Engineer: An arginine in a target loop sits beside a patch of strands bearing leucine and phenylalanine side chains. This is the site for a 72-residue minibinder on the Peptidase S24/S26A/S26B/S26C domain-containing protein from Saccharospirillum.

The target sequence is: MAVQLLGRSVAGPQLNLPLFIEGAEASQNAAATVDDSTGVDLNQLCLRYPDKTFFVAVETDAMIDAGIGPGDLLIAHQAQTARSGQIVIAAFQGELTVRELQLSPSPRLIAHHPDIEAVIIPDSETLTILGIVTQILRSVGY

The starting binder is: SEEMRRKNLAMKDRFDLYMRLYNEFMKNKEVTKAQIRAKVLEGMGELKKKYPKEITERQTQRMIRDLLALRN

How do they meet?

Analyst: Nothing here is measured experimentally; structures and binding effects alike are computational predictions. The binder's first helix lies across the site. Its Asn8 hydrogen-bonds to the backbone of target Gln93 and Gly94, its Met11, Phe15 and Met19 cover the strands, and its Tyr22 and Asn23 meet that arginine, target Arg8.

Engineer: Does the binder substitution Tyr22His help or hurt?

Analyst: It helps predicted binding, and the variant becomes the parent, the design that the next trial builds on. Both rings rest against target Arg8, so the contacts don't explain the gain. The smaller histidine may fit more comfortably beside the loop.

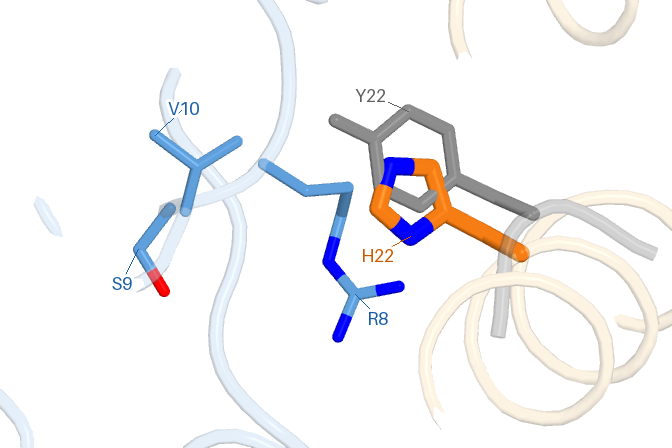
Binder Tyr22His, with the old side chain in gray, the new one in orange, and target Arg8, Ser9 and Val10 in blue. Dashes in these pictures mark polar contacts in a single prediction; the text goes by what most predictions agree on, which may be fewer bonds.

Engineer: Would Asn8Val be worth keeping?

Analyst: No, predicted binding declines. Valine still touches target Ala91 and Phe92 and also meets Gln93 and Thr126, but the hydrogen bond to the Gly94 backbone disappears, as does one from the binder's Ser1 backbone to target Glu125. Nonpolar contact apparently does not make up for them.

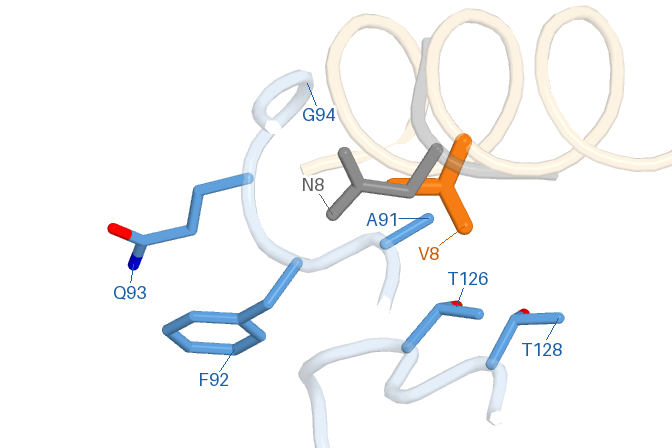
Binder Asn8Val among target Ala91, Phe92, Gln93, Gly94 and Thr126.

Engineer: Does Met11Leu leave affinity intact?

Analyst: Predicted affinity actually increases, so Leu11 joins His22 in the parent. Leucine keeps methionine's contacts with target Ala91, Glu95 and Leu96, giving up Gly94. A less flexible hydrophobic side chain may cost less to hold in place against these strands.

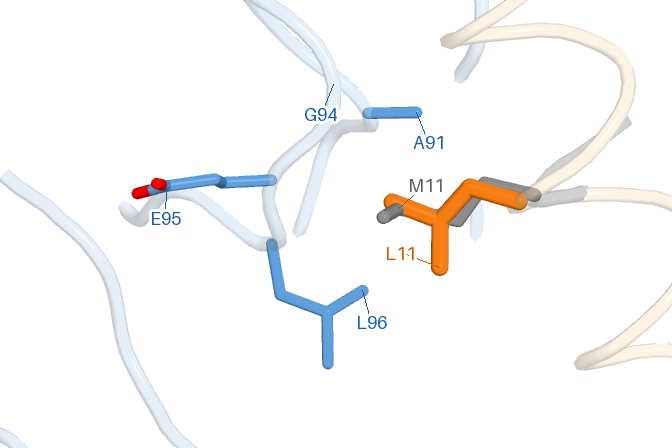
Binder Met11Leu beside target Ala91, Gly94, Glu95 and Leu96.

Engineer: With Leu11 present, does Asn8Val give the target a stronger partner?

Analyst: No, a far weaker one is predicted. Valine lies against target Ala91, Phe92 and Thr128, but its side chain cannot hydrogen-bond to the Gln93 and Gly94 backbone. Binder Lys12 also leaves target Gln80, and binder Asp16 loses its bond to target Gln78. Both valine trials suggest that this loop prefers a polar partner.

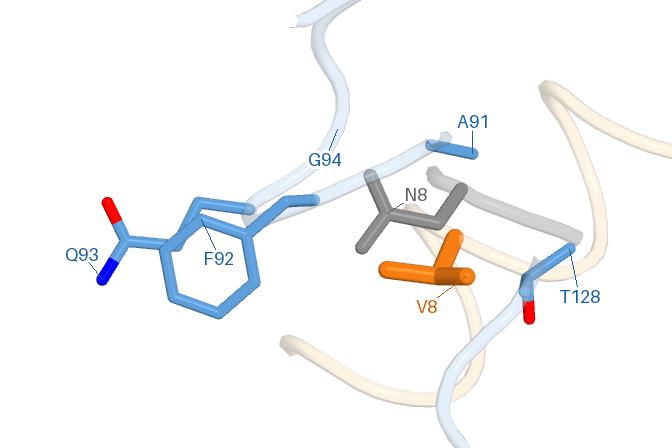
Binder Asn8Val near target Ala91, Phe92, Gln93, Gly94 and Thr128.

Engineer: Is Phe15Tyr worth synthesizing for tighter binding?

Analyst: No, it is expected to bind far worse. Phenylalanine sits against target Phe54, Gln78 and Leu130, whereas tyrosine meets Leu96 and Leu130. Binder Tyr18 also loses contact with target Arg8. The added hydroxyl may be hard to bury here, pushing the ring out of place.

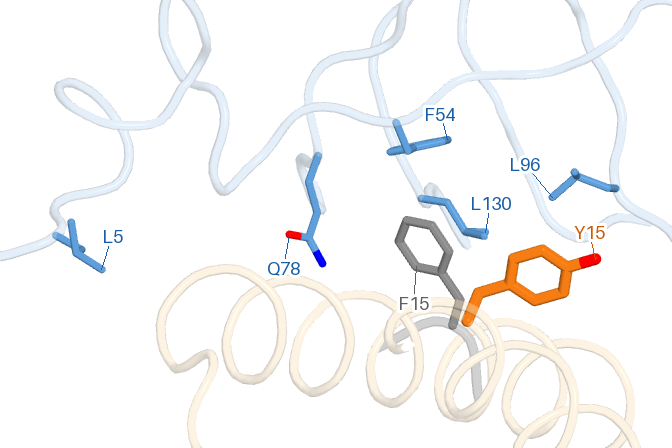
Binder Phe15Tyr with target Leu5, Phe54, Gln78, Leu96 and Leu130.

Engineer: Does Met19Gln help or hurt?

Analyst: It hurts predicted binding badly. Methionine fits against target Arg8, Lys52, Phe54 and Gln78, while glutamine only grazes Arg8, Thr53, Phe54 and Gln78, and binder Tyr18 parts from Arg8. Binder Asn8 gains a bond to the target's Thr126 backbone and binder Phe15 reaches target Leu5, but these do not compensate. Despite its similar length, glutamine seems too polar for this spot.

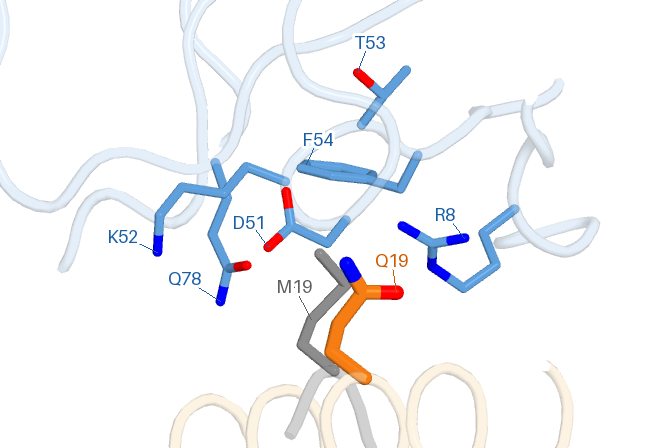
Binder Met19Gln beside target Arg8, Lys52, Thr53, Phe54 and Gln78.

Engineer: If Phe15Val were adopted, would it be worth keeping?

Analyst: No, computed binding declines. Valine retains target Leu130 but loses Phe54 and Gln78. It is hydrophobic, yet probably too short to span the patch.

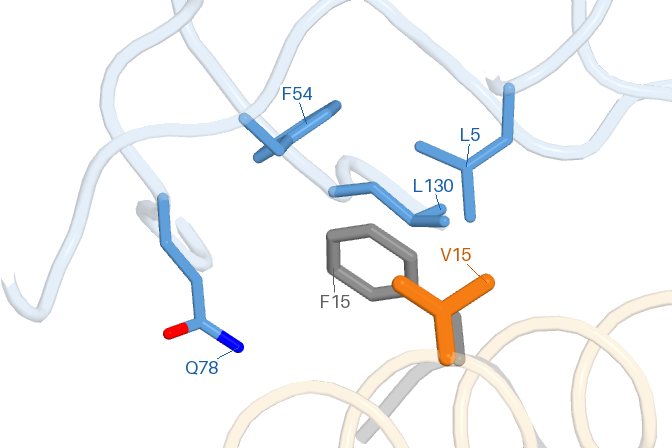
Binder Phe15Val facing target Leu5, Phe54, Gln78 and Leu130.

Engineer: Does Asn8Ser leave affinity intact?

Analyst: Yes, predicted affinity is about the same, and the parent keeps asparagine. Serine loses contact with target Phe92, and binder Lys12 with target Gln80, but the hydrogen bonds to the target's Gln93 and Gly94 backbone survive. Set beside valine, this suggests that those bonds matter more than bulk.

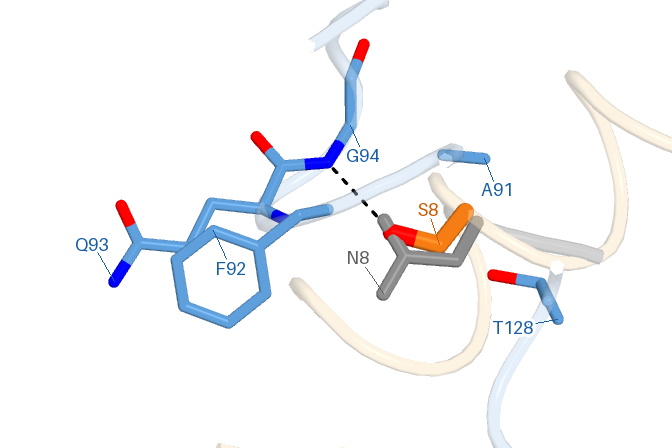
Binder Asn8Ser next to target Ala91, Phe92, Gln93 and Gly94.

Engineer: Does Asn8Asp make a stronger partner than the parent?

Analyst: Yes, a stronger one is predicted, and Asp8 is carried forward with Leu11 and His22. Like asparagine, it touches target Ala91 and Phe92 and bonds to the Gln93 and Gly94 backbone, so the contacts alone don't explain the gain. A charged carboxylate may accept stronger hydrogen bonds from backbone NH groups than a neutral amide does.

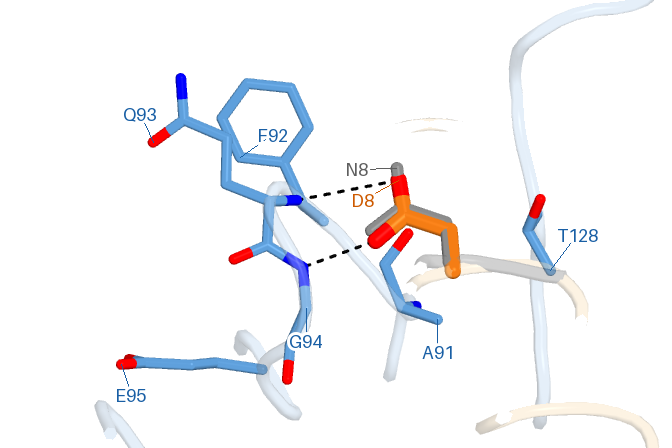
Binder Asn8Asp alongside target Ala91, Phe92, Gln93, Gly94 and Glu95.

Engineer: Is Met19Ile worth making if I want tighter binding?

Analyst: No, its modelled binding is far worse. Isoleucine keeps target Phe54 and Gln78 but misses Arg8 and Lys52. Binder Tyr18 also loses target Leu5 and Arg8, and binder Asn23 its bond to Arg8. A shorter, branched side chain apparently cannot stand in for methionine's flexible reach.

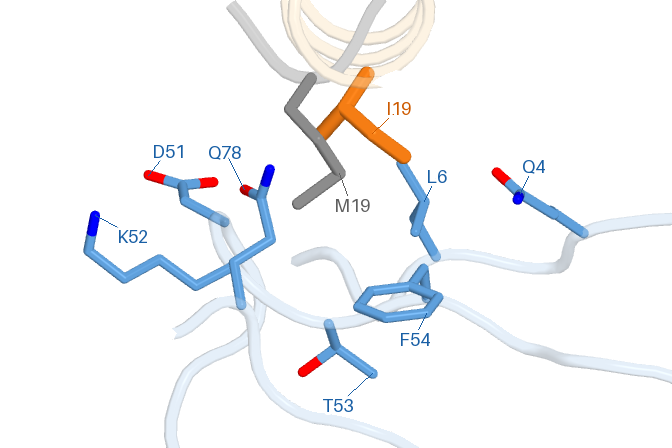
Binder Met19Ile near target Asp51, Lys52, Thr53, Phe54 and Gln78.

Engineer: Does His22Arg help or hurt?

Analyst: It hurts predicted binding severely. In this parent, histidine both leans on target Arg8 and hydrogen-bonds to it. Arginine finds no lasting contact, and binder Tyr18, Met19 and Asn23 lose their interactions with Arg8 too. Repulsion between the positive charges is a plausible cause.

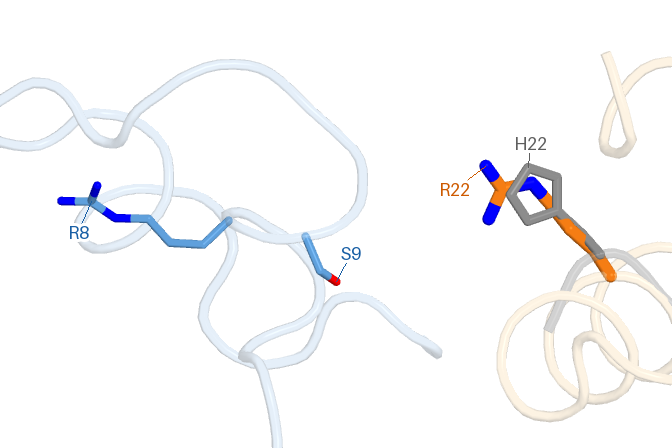
Binder His22Arg beside target Arg8 and Ser9.

Engineer: Would Phe15Gln be worth keeping?

Analyst: No, predicted binding declines sharply. The parent's ring contacts target Leu5, Phe54, Gln78 and Leu130. The variant cannot be placed reliably on the target, so its contacts are unknown. A polar amide probably deprives the helix of a central hydrophobic anchor.

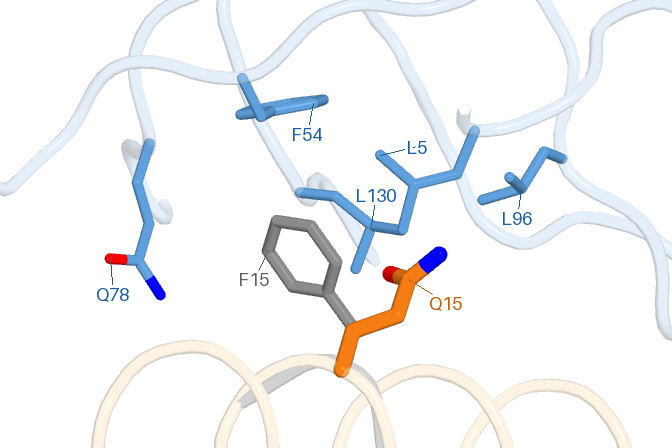
Binder Phe15Gln, laid onto the parent's pose, with target Leu5, Phe54, Gln78, Leu96 and Leu130.

Engineer: Is affinity intact after Lys7Arg?

Analyst: Yes, computed affinity barely changes, and the parent stays. Either positive side chain rests against target Gly94. Binder Lys12 loses target Gln80 at no evident cost.

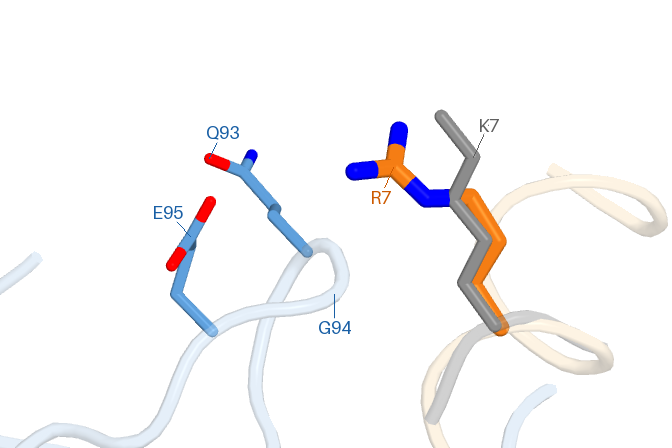
Binder Lys7Arg near target Gln93, Gly94 and Glu95.

Engineer: Does Asp16Pro give the target a stronger partner?

Analyst: No, a much weaker one is expected. Aspartate hydrogen-bonds to target Gln78, which proline merely brushes. Binder Lys12 and Tyr18 also lose target Gln80 and Arg8, respectively. Proline lacks a backbone NH and may distort the helix, so the missing bond to Gln78 need not be the whole cause.

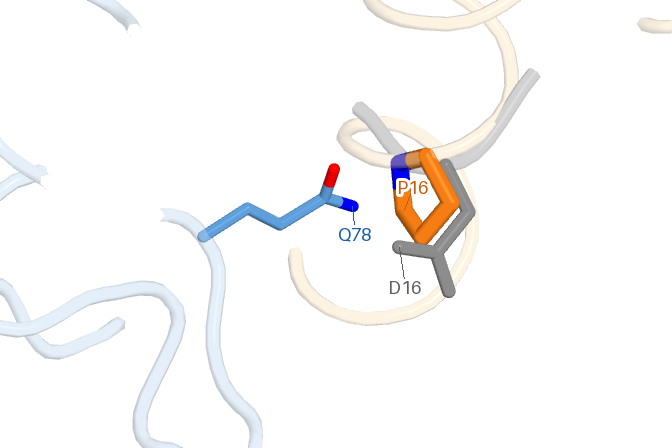
Binder Asp16Pro opposite target Gln78.

Engineer: Is Phe15Tyr worth synthesizing now that the parent has Asp8?

Analyst: No, it is again predicted to bind far worse. The ring keeps target Leu130 but trades Leu5, Phe54 and Gln78 for Leu96. Binder Leu11 picks up target Gly94, while binder Lys12 and Tyr18 lose target Gln80 and Arg8. The repeated shift supports the idea that the hydroxyl fits poorly.

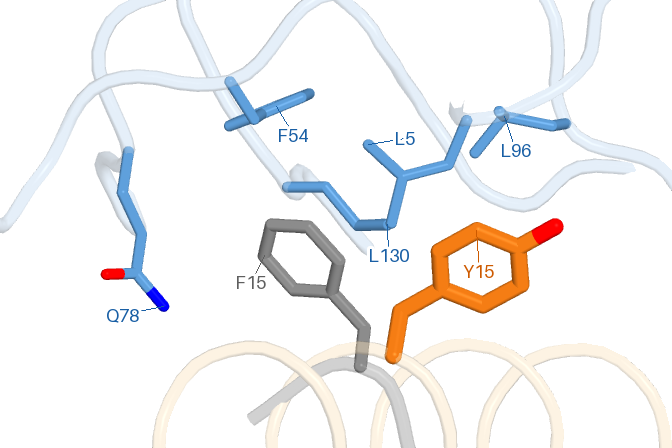
Binder Phe15Tyr among target Leu5, Phe54, Gln78, Leu96 and Leu130.

Engineer: Does Gln61Glu help or hurt?

Analyst: Neither, according to the predictions, so it is not adopted. This position lies on the binder's third helix, where neither side chain makes sustained contact with the target.

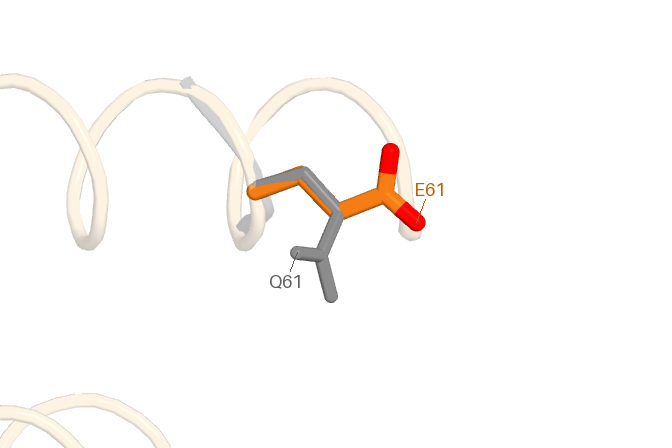
Binder Gln61Glu, with no target residue close enough to be drawn.

Engineer: Would Met19Ser be worth keeping for binding purposes?

Analyst: No, modelled binding falls steeply. Serine touches and hydrogen-bonds to target Arg8 but gives up Lys52, Phe54 and Gln78. The bonds from binder Asp16 to target Gln78 and from binder Asn23 to target Arg8 also vanish. The new polar contact seems a poor exchange for methionine's broad coverage.

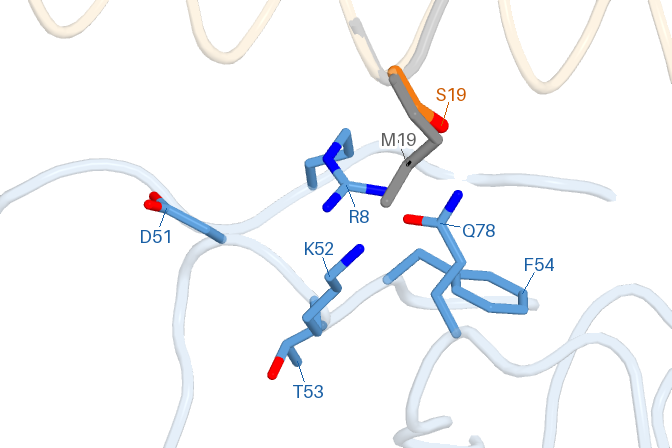
Binder Met19Ser with target Arg8, Lys52, Phe54 and Gln78.

Engineer: Which design is best overall?

Analyst: The one carrying Tyr22His, Met11Leu and Asn8Asp. It is predicted to bind far better than the start, with a confidently modelled interface.

Its sequence is: SEEMRRKDLALKDRFDLYMRLHNEFMKNKEVTKAQIRAKVLEGMGELKKKYPKEITERQTQRMIRDLLALRN

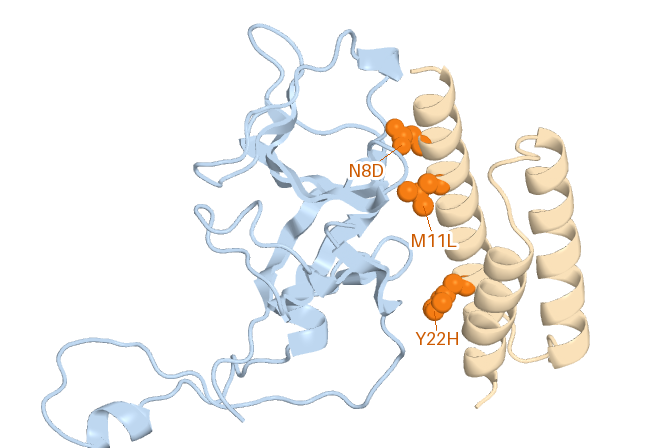
The whole final complex, with the target in pale blue, the binder in pale orange and the side chains that differ from the start as orange spheres.

Engineer: What does this target want from a binder?

Analyst: The predictions favor a helix with a hydrophobic middle and polar contacts on either side. In the middle, they favor binder Leu11 against target Ala91 and Leu96, the plain aromatic ring of binder Phe15 across target Leu5, Phe54 and Leu130, and the long, flexible binder Met19 reaching from target Phe54 to Arg8 and Lys52.

On one side, binder position 8 does best with a small hydrogen-bonding partner for the target's Gln93 and Gly94 backbone, aspartate ahead of asparagine or serine. On the other, histidine at binder position 22 suits target Arg8.

The predictions argue against valine at binder position 8, a smaller or more polar residue at 15, proline at 16, a polar or shorter side chain at 19, and arginine at 22, where it would face the target's own positive charge.